Client: My target is a DUF4422 domain-containing protein from Burkholderiales, possibly just one domain of it.

Its sequence: MSETASPSLKIYQTFHKDFYRNTGCEWIVPVGVNGYDAPGLQRDCEGENIAELNPYYNELTAYYWAWKNSEADIVGFYHYRRYLNFLIDETWKDRLIVATPAEARIVEYLTHAAQCERARRMLNVCDVVLPRTLPAPRSIEDHYLGHHHREPWDAFLTALESAYPEHRAHLDLFRLTGVGPICNIFVMRRPLFDEYCAELFPIIDPIFKQIGPRYDAHGNRFPGFLAERFLAFWVHIRRLRTLEVPLIQLT

My starting minibinder: MVTLDRSFLVEDLLTEEQIERLKKIGAKGLAKELFKNYKHLGVVDAKVIEWPDGDKFLEVTQEFSKN

Folding the sequences together gives this model.
């Protein structure tokens, strides 16, 4: 018989537009970002927040909100159509996109209470649950520069060298390899997440302050693009114990 | 020496055929096959660790090399 209260777990799932979700799920909290609002969404503009930066910081306003306001013991983040699969199921082992019109059945599976329970158990033996990375033929640096503007990337590298001079070898590894999650999806115990945010925002904020919005709307979201790569770097320099699970993307 | 440590749930990562291969060639041998396509990283260690509840994890250590 279960005898103790399990640690609370909340996944903050960011929405920048309408998309199907399980409104009955208590452990996945929908959060409107980038100005999006709809009935039942957590508002990132309540409490201590940076919601005014939504057009630029996107999902990072949800990180900031959770950092200052979440009371959960374990926190995580999903995108509106991207989930982690914590259960062992032969059908859903793949990291890759599942194209399906039957969203309700798949979302019910991905939001089932058993998923939450298994995630809690995983955090007993690891520090962070991450999406499984595929073997990557391209470095993190080449991937970023193939999709995004160079100036924020160069500022990012400078900021990392300044903030973490003792980790230069890890920075070289980070730039030259394709290992590490390139997305803002993870699950951590809240004290570790608090440490992550306390290091993330001092890296990102000065870069945005100096460069500012000088690109098109998509290009101005470089704070989020950089944060995706910071997570991979930070996890490794902190020597965190990771556990990689499938990423499921709905189409 | 710079290394990366990664972990995976065995039943989630591996097919039944790969679990049988794990028994034949060991964790390090299997990990070398699974992670051979990472540029600048080579597998230098791997082991299977079992939780009290029977779940098994593959822990893999990769070493960075510029070559």
């Amino acid at each position: 018989m279960s005898e103790t209260a399990s640690p609370s777990l909340k996944i903050y799932q960011t929405f920048h537009k309408d998309f199907y979700r399980n409104t009955g799920c208590e452990w996945i909290v929908p959060v409107g970002v980038n100005g999006y609002d709809a009935p039942g969404l957590q508002r990132d503009c309540e409490g201590e927040n940076i919601a005014e930066l939504n057009p630029y910081y996107n999902e990072l306003t949800a990180y900031y909100w959770a950092w200052k306001n979440s009371e959960a013991d374990i926190v995580g983040f999903y995108h509106y159509r991207r989930y982690l699969n914590f259960l062992i199921d032969e059908t859903w082992k793949d990291r890759l996109i599942v194209a399906t019109p039957a969203e309700a059945r798949i979302v019910e599976y991905l939001t089932h209470a058993a998923q939450c329970e298994r995630a809690r158990r995983m955090l007993n033996v690891c520090d962070v649950v991450l999406p499984r990375t595929l073997p990557a033929p391209r470095s993190i640096e080449d991937h970023y520069l193939g999709h995004h503007h160079r100036e924020p990337w160069d500022a990012f590298l400078t900021a990392l060298e300044s903030a973490y001079p003792e980790h230069r070898a890890h920075l070289d590894l980070f730039r030259l390899t394709g290992v590490g999650p390139i997305c803002n999806i993870f699950v951590m115990r809240r004290p570790l997440f608090d440490e992550y945010c306390a290091e993330l925002f001092p890296i990102i904020d000065p870069i945005f302050k100096q460069i500012g919005p000088r690109y098109d709307a998509h290009g101005n979201r470089f704070p989020g693009f950089l944060a995706e790569r910071f997570l991979a770097f930070w996890v490794h320099i902190r020597r965190l114990r990771t556990l990689e699970v499938p990423l499921i993307q709905l189409t | 020496m710079v290394t990366l440590d990664r972990s995976f749930l065995v039943e989630d990562l591996l097919t039944e055929e790969q679990i049988e291969r794990l028994k034949k060639i060991g964790a390090k041998g299997l990990a070398k096959e699974l992670f051979k396509n990472y540029k600048h990283l080579g597998v230098v260690d791997a082991k299977v660790i079992e939780w009290p509840d029977g779940d098994k994890f593959l822990e893999v250590t990769q070493e960075f090399s510029k070559n």

What is the site like?

Consultant: It spans a target strand from Arg241 to Val245, a largely hydrophobic patch around Leu173, Leu176 and Val179, and helix and loop surfaces bearing Arg118 and Arg132. Every structure and effect here is computed, not measured.

Client: How would you characterise mutating binder aspartate 5 to glutamine and aspartate 12 to tyrosine? Asp5 forms a salt bridge with target Arg239, while Asp12 pairs with target Arg132 and touches Pro246.

Consultant: Predicted binding is impaired, so the starting design stays. The variant cannot be placed reliably. Losing the charge pairs may be responsible, but neither mutation can be singled out.

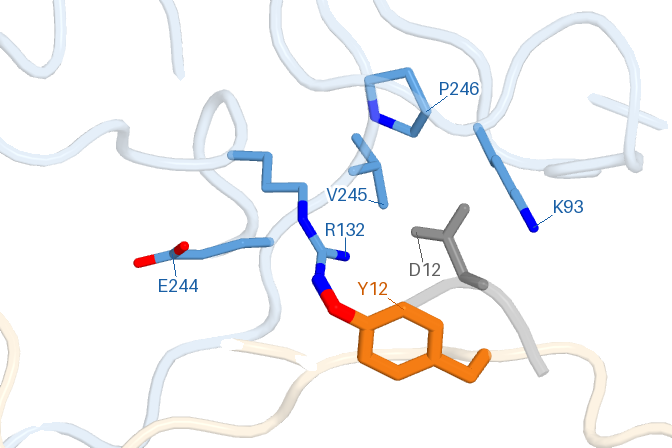
Binder aspartate 12 to tyrosine near target Arg132 and Pro246, with the old side chain gray, the new one orange and target residues blue. The close-ups each come from a single predicted structure, whose polar contacts are dashed; a bond that most other predictions lack is treated as absent in the text.

Client: How does phenylalanine 64 to valine compare? That binder ring rests against target Leu173, Leu176 and Thr177.

Consultant: It is predicted to underperform the start. Its placement is uncertain, but valine is probably too small to cover this patch.

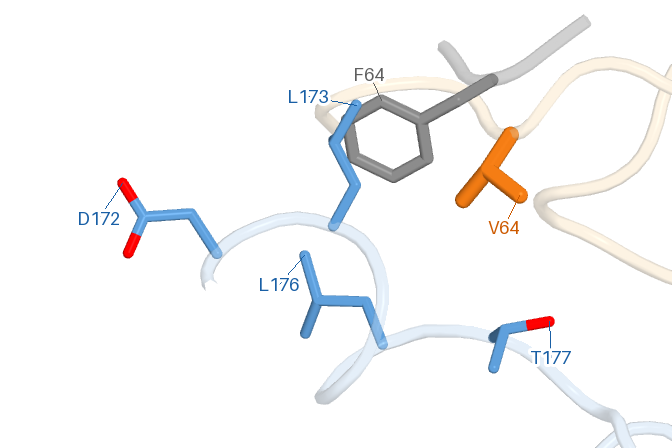
Binder phenylalanine 64 to valine, near target Leu173, Leu176 and Thr177.

Client: Does arginine 6 to serine compromise binding? Arg6, in the binder's first strand, touches target Val179 and pairs with Glu244.

Consultant: Yes, predicted binding is severely compromised. No dependable arrangement emerges, though serine presumably lacks both the reach and the charge for those partners.

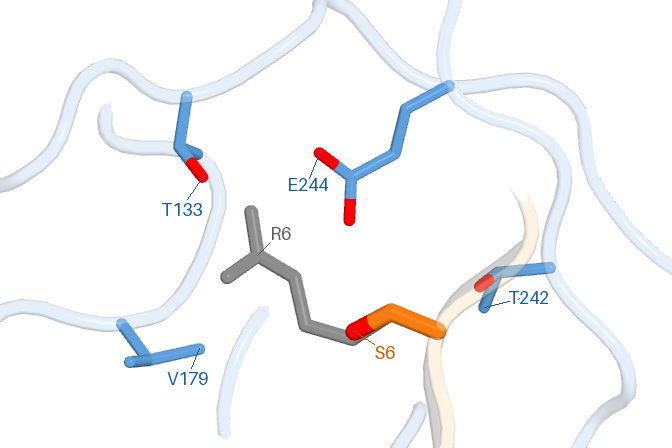
Binder arginine 6 to serine, overlaid on the earlier design's pose near target Val179 and Glu244.

Client: Classify phenylalanine 64 to leucine, back at the binder position covering target Leu173, Leu176 and Thr177.

Consultant: Predicted binding decreases, again without a trustworthy structure. With valine also losing, hydrophobicity alone seems insufficient, and the broad ring may matter.

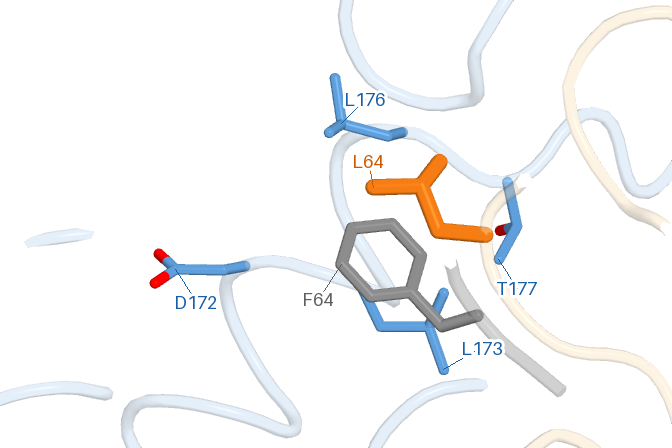
Binder phenylalanine 64 to leucine, near target Leu173, Leu176 and Thr177.

Client: What comes of leucine 4 to isoleucine? This first-strand residue contacts target Val179 and His236.

Consultant: Greatly improved binding is predicted, making this the best design so far. Ile4 meets target Leu173 and His236. Binder Tyr38 gains a hydrogen bond to the backbone of target Thr133, while binder Asp12 loses its backbone bond to target Arg132. Beta-branched isoleucine favors strands and may seat this one better.

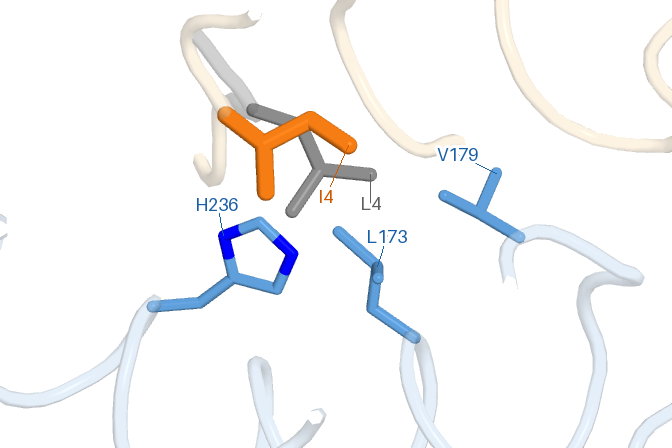
Binder leucine 4 to isoleucine, among target Leu173, Val179 and His236.

Client: Evaluate adding serine 7 to arginine and glutamate 16 to proline. Binder Ser7 touches target Leu243 and hydrogen-bonds to the backbones of Thr242 and Glu244. Glu16, in the binder's first helix, lies near target Glu90.

Consultant: The variant is expected to far outperform the best design so far, and both mutations carry forward. Arg7 lies along target Thr242 and Leu243, keeping the Glu244 backbone bond, while Pro16 makes no lasting contact. Binder Arg6 and Tyr38 gain contacts with target Thr133 and Leu134 respectively, and binder Asp12 loses its salt bridge. Better packing and relief of charge repulsion could each contribute.

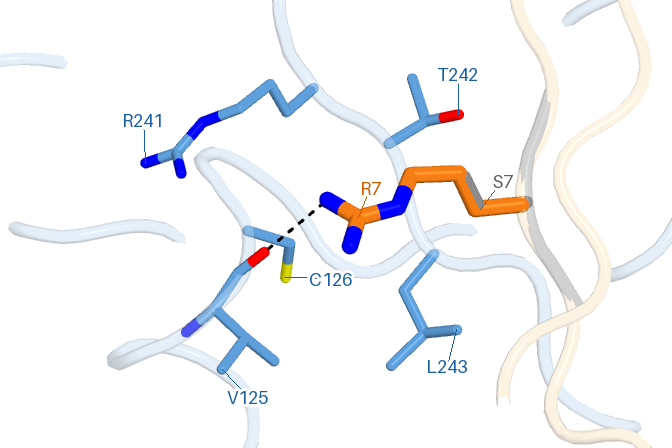
Binder serine 7 to arginine, beside target Thr242 and Leu243.

Client: Do glutamate 11 to tyrosine and leucine 13 to tryptophan compromise binding? In this binder loop, Glu11 touches target Ile88 and bonds through its backbone to Lys93, while Leu13 grazes target Arg132 and Leu134.

Consultant: Yes, predicted binding suffers badly. Trp13 rests on target Arg132, but Tyr11 disengages, and binder Arg6 and Tyr38 lose contacts. The bulky rings may displace the loop, though their effects cannot be separated.

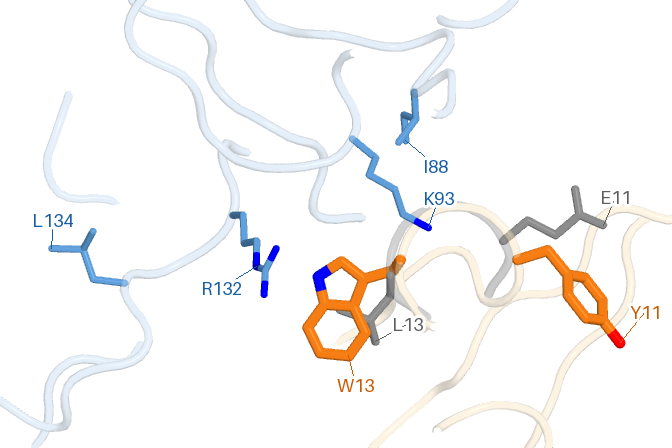
Binder glutamate 11 to tyrosine and leucine 13 to tryptophan, near target Ile88, Lys93 and Arg132.

Client: How would you classify arginine 7 to glutamine, where the binder lies along target Thr242 and Leu243?

Consultant: As a large predicted decrease. Gln7 keeps target Leu243 and the Glu244 backbone bond but loses Thr242. Shorter reach may matter, although that small change hardly explains the whole drop.

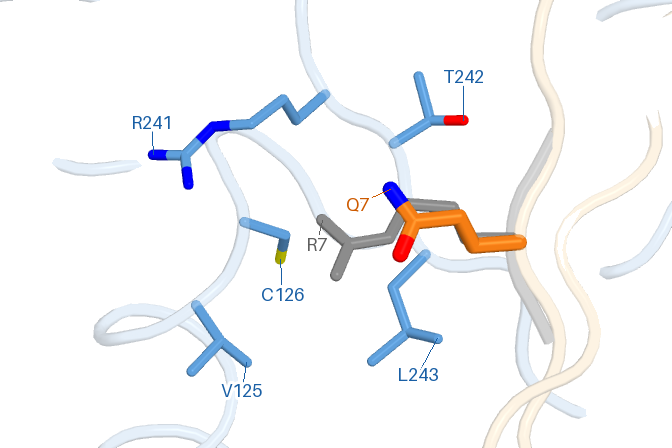
Binder arginine 7 to glutamine, beside target Thr242 and Leu243.

Client: Characterise threonine 3 to lysine with aspartate 12 to glutamine. Binder Thr3 has no consistent partner, and Asp12 now touches target Pro246.

Consultant: Modelled binding is greatly impaired. The complex is too uncertain to show why, or which mutation is responsible.

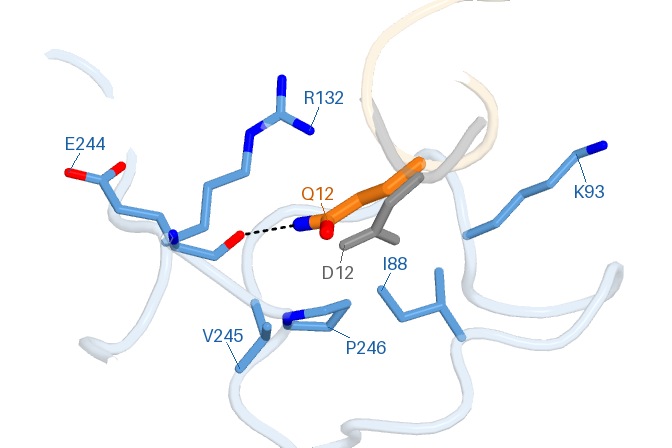
Binder aspartate 12 to glutamine, near target Arg132 and Pro246.

Client: How do leucine 9 to phenylalanine and aspartate 55 to leucine measure up? Binder Leu9 brushes target Arg118, Met122 and Leu243, and binder Asp55 pairs with Arg118.

Consultant: The variant is predicted to trail the best design so far. Phe9 settles against target Ile88, Met122 and Leu243, but Leu55 cannot form the salt bridge, and binder Glu11 leaves Ile88. Those losses may outweigh the added packing.

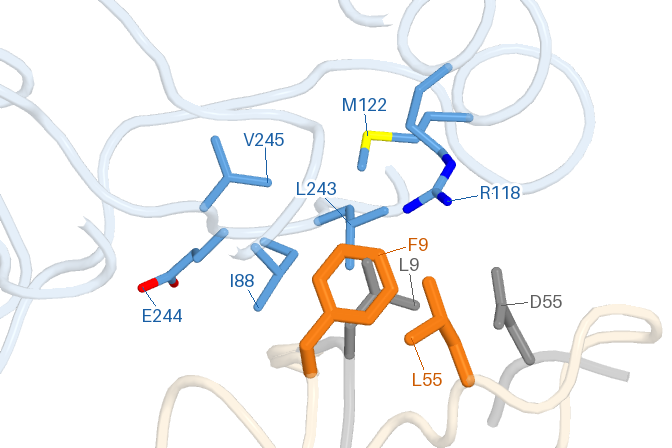
Binder leucine 9 to phenylalanine and aspartate 55 to leucine, near target Ile88, Arg118 and Met122.

Client: Does arginine 7 to tryptophan hurt, given the arginine's contacts with target Thr242 and Leu243?

Consultant: Yes, computed binding weakens. Trp7 touches target Val125, Arg241 and Leu243 and adds a backbone bond to Thr242. However, binder Arg6 and Tyr38 lose target Thr133 and Leu134 respectively, suggesting the ring fits at a cost elsewhere.

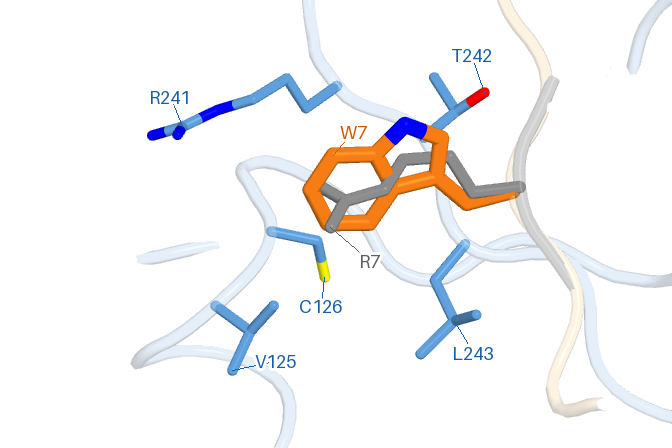
Binder arginine 7 to tryptophan, near target Val125, Arg241 and Leu243.

Client: Classify phenylalanine 57 to valine. This ring, on the binder's third strand, contacts target Val125 and Leu243.

Consultant: Predicted binding increases, so this becomes the best design so far. Val57 has no persistent target contact, but binder Trp51 now reaches target Leu243, while binder Asp53 loses its salt bridge to target Arg121. Removing the ring may give the tryptophan room to settle.

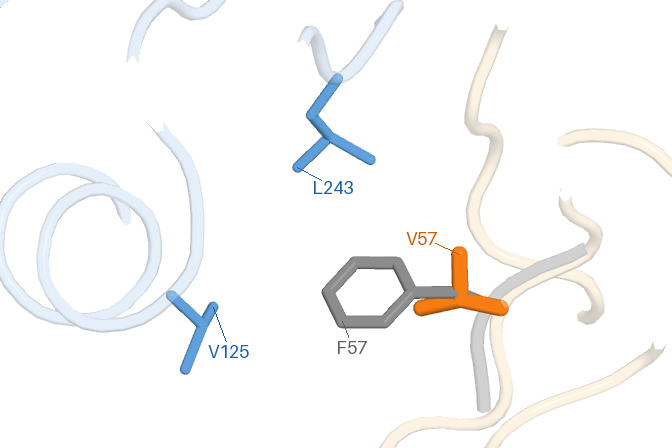
Binder phenylalanine 57 to valine, near target Val125 and Leu243.

Client: What results from leucine 13 to glutamate? The binder's leucine now leans on target Arg132.

Consultant: Sharply impaired binding is predicted, even though Glu13 forms a salt bridge with Arg132. Binder Asp12 trades target Pro246 for Ile88 and Arg118, and binder Glu11 loses Ile88. Another acid beside these two probably rearranges the loop unfavorably.

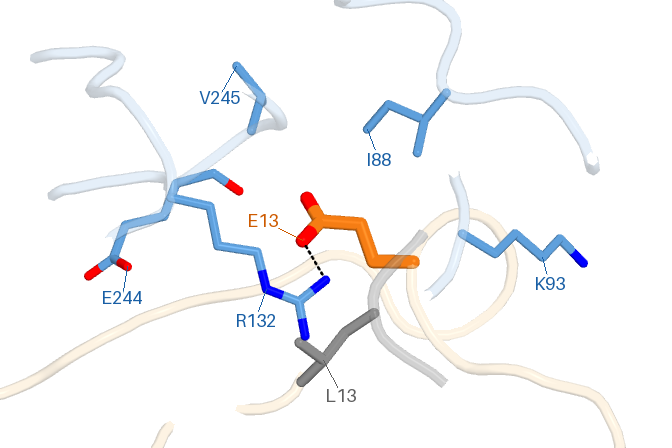
Binder leucine 13 to glutamate, near target Ile88 and Arg132.

Client: Evaluate arginine 7 to tryptophan with Val57 in place. Binder Arg7 now spans target Arg241, Thr242 and Leu243.

Consultant: It is expected to underperform here too. Trp7 meets target Cys126, Arg241 and Leu243 and again adds the Thr242 backbone bond, but binder Ile4 loses target Leu173. The ring may be shifting the strand.

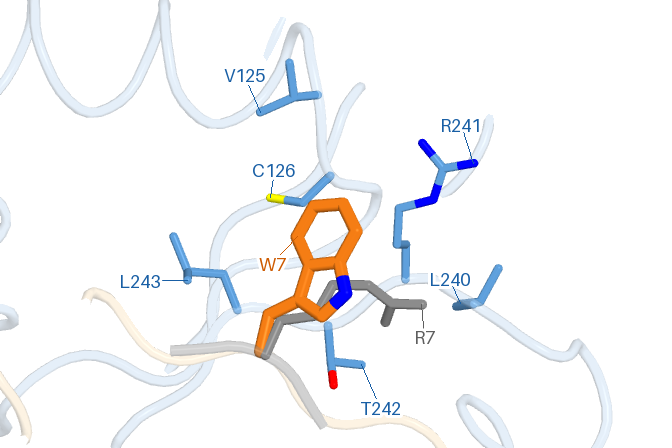
Binder arginine 7 to tryptophan, near target Cys126, Arg241 and Leu243.

Client: Is binding compromised by arginine 7 to glutamate, against that same target stretch from Arg241 to Leu243?

Consultant: Yes, heavily, according to the prediction, which leaves the binder's position unresolved. Neutral glutamine also fares very poorly, so lost length may matter as well as reversed charge.

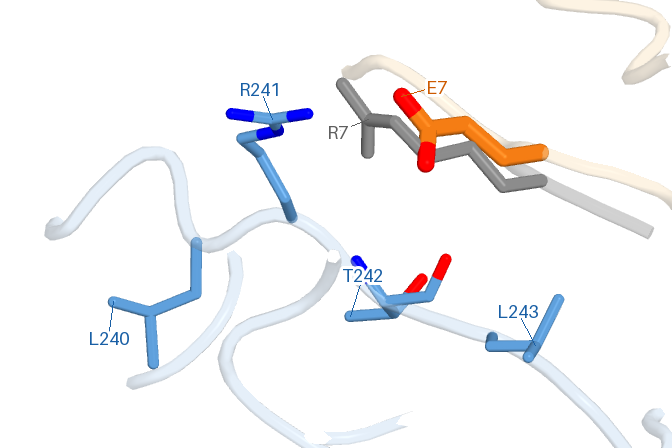
Binder arginine 7 to glutamate, beside target Arg241, Thr242 and Leu243.

Client: Where does glutamate 11 to aspartate fall? Binder Glu11 touches target Ile88, and its backbone bonds to target Lys93.

Consultant: Predicted binding is essentially unchanged, and Glu11 stays. Asp11 preserves both interactions, which apparently do not need the longer side chain.

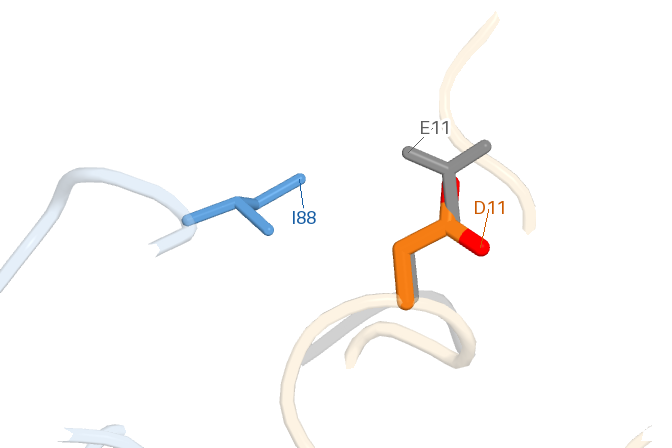
Binder glutamate 11 to aspartate, beside target Ile88.

Client: Which design ranks highest overall?

Consultant: The one combining leucine 4 to isoleucine, serine 7 to arginine, glutamate 16 to proline and phenylalanine 57 to valine. It is predicted to bind far better than the start, with a confidently modelled interface.

Its sequence: MVTIDRRFLVEDLLTPEQIERLKKIGAKGLAKELFKNYKHLGVVDAKVIEWPDGDKVLEVTQEFSKN

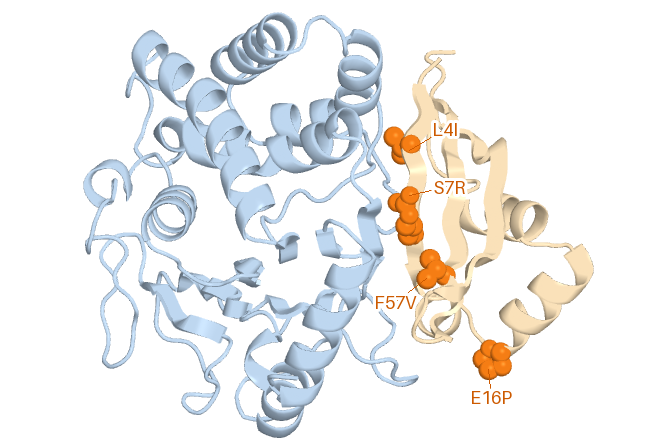
The final complex, with the target pale blue, the binder pale orange and side chains differing from the start as orange spheres.

Client: What does this target want from a binder?

Consultant: The predictions favor a first strand that bonds to the backbone of target Glu244. On it, binder Ile4 supplies branched hydrophobic packing, Arg6 a positive partner for Glu244, and Arg7 a long, flexible side chain along the target strand. They also favor aromatic Phe64 over the target's leucine patch, and a small Val57 with Trp51 covering target Val125 and Leu243. In the binder loop, either acid suits position 11, and leucine beats glutamate at 13. Keeping binder Asp12, Pro16 and Asp55 looks prudent, though that evidence comes only from paired mutations.

The predictions argue against shrinking binder positions 6 or 64, putting glutamine, glutamate or tryptophan at 7, and crowding the loop with rings or extra negative charge. A new contact may not repay what it disturbs elsewhere.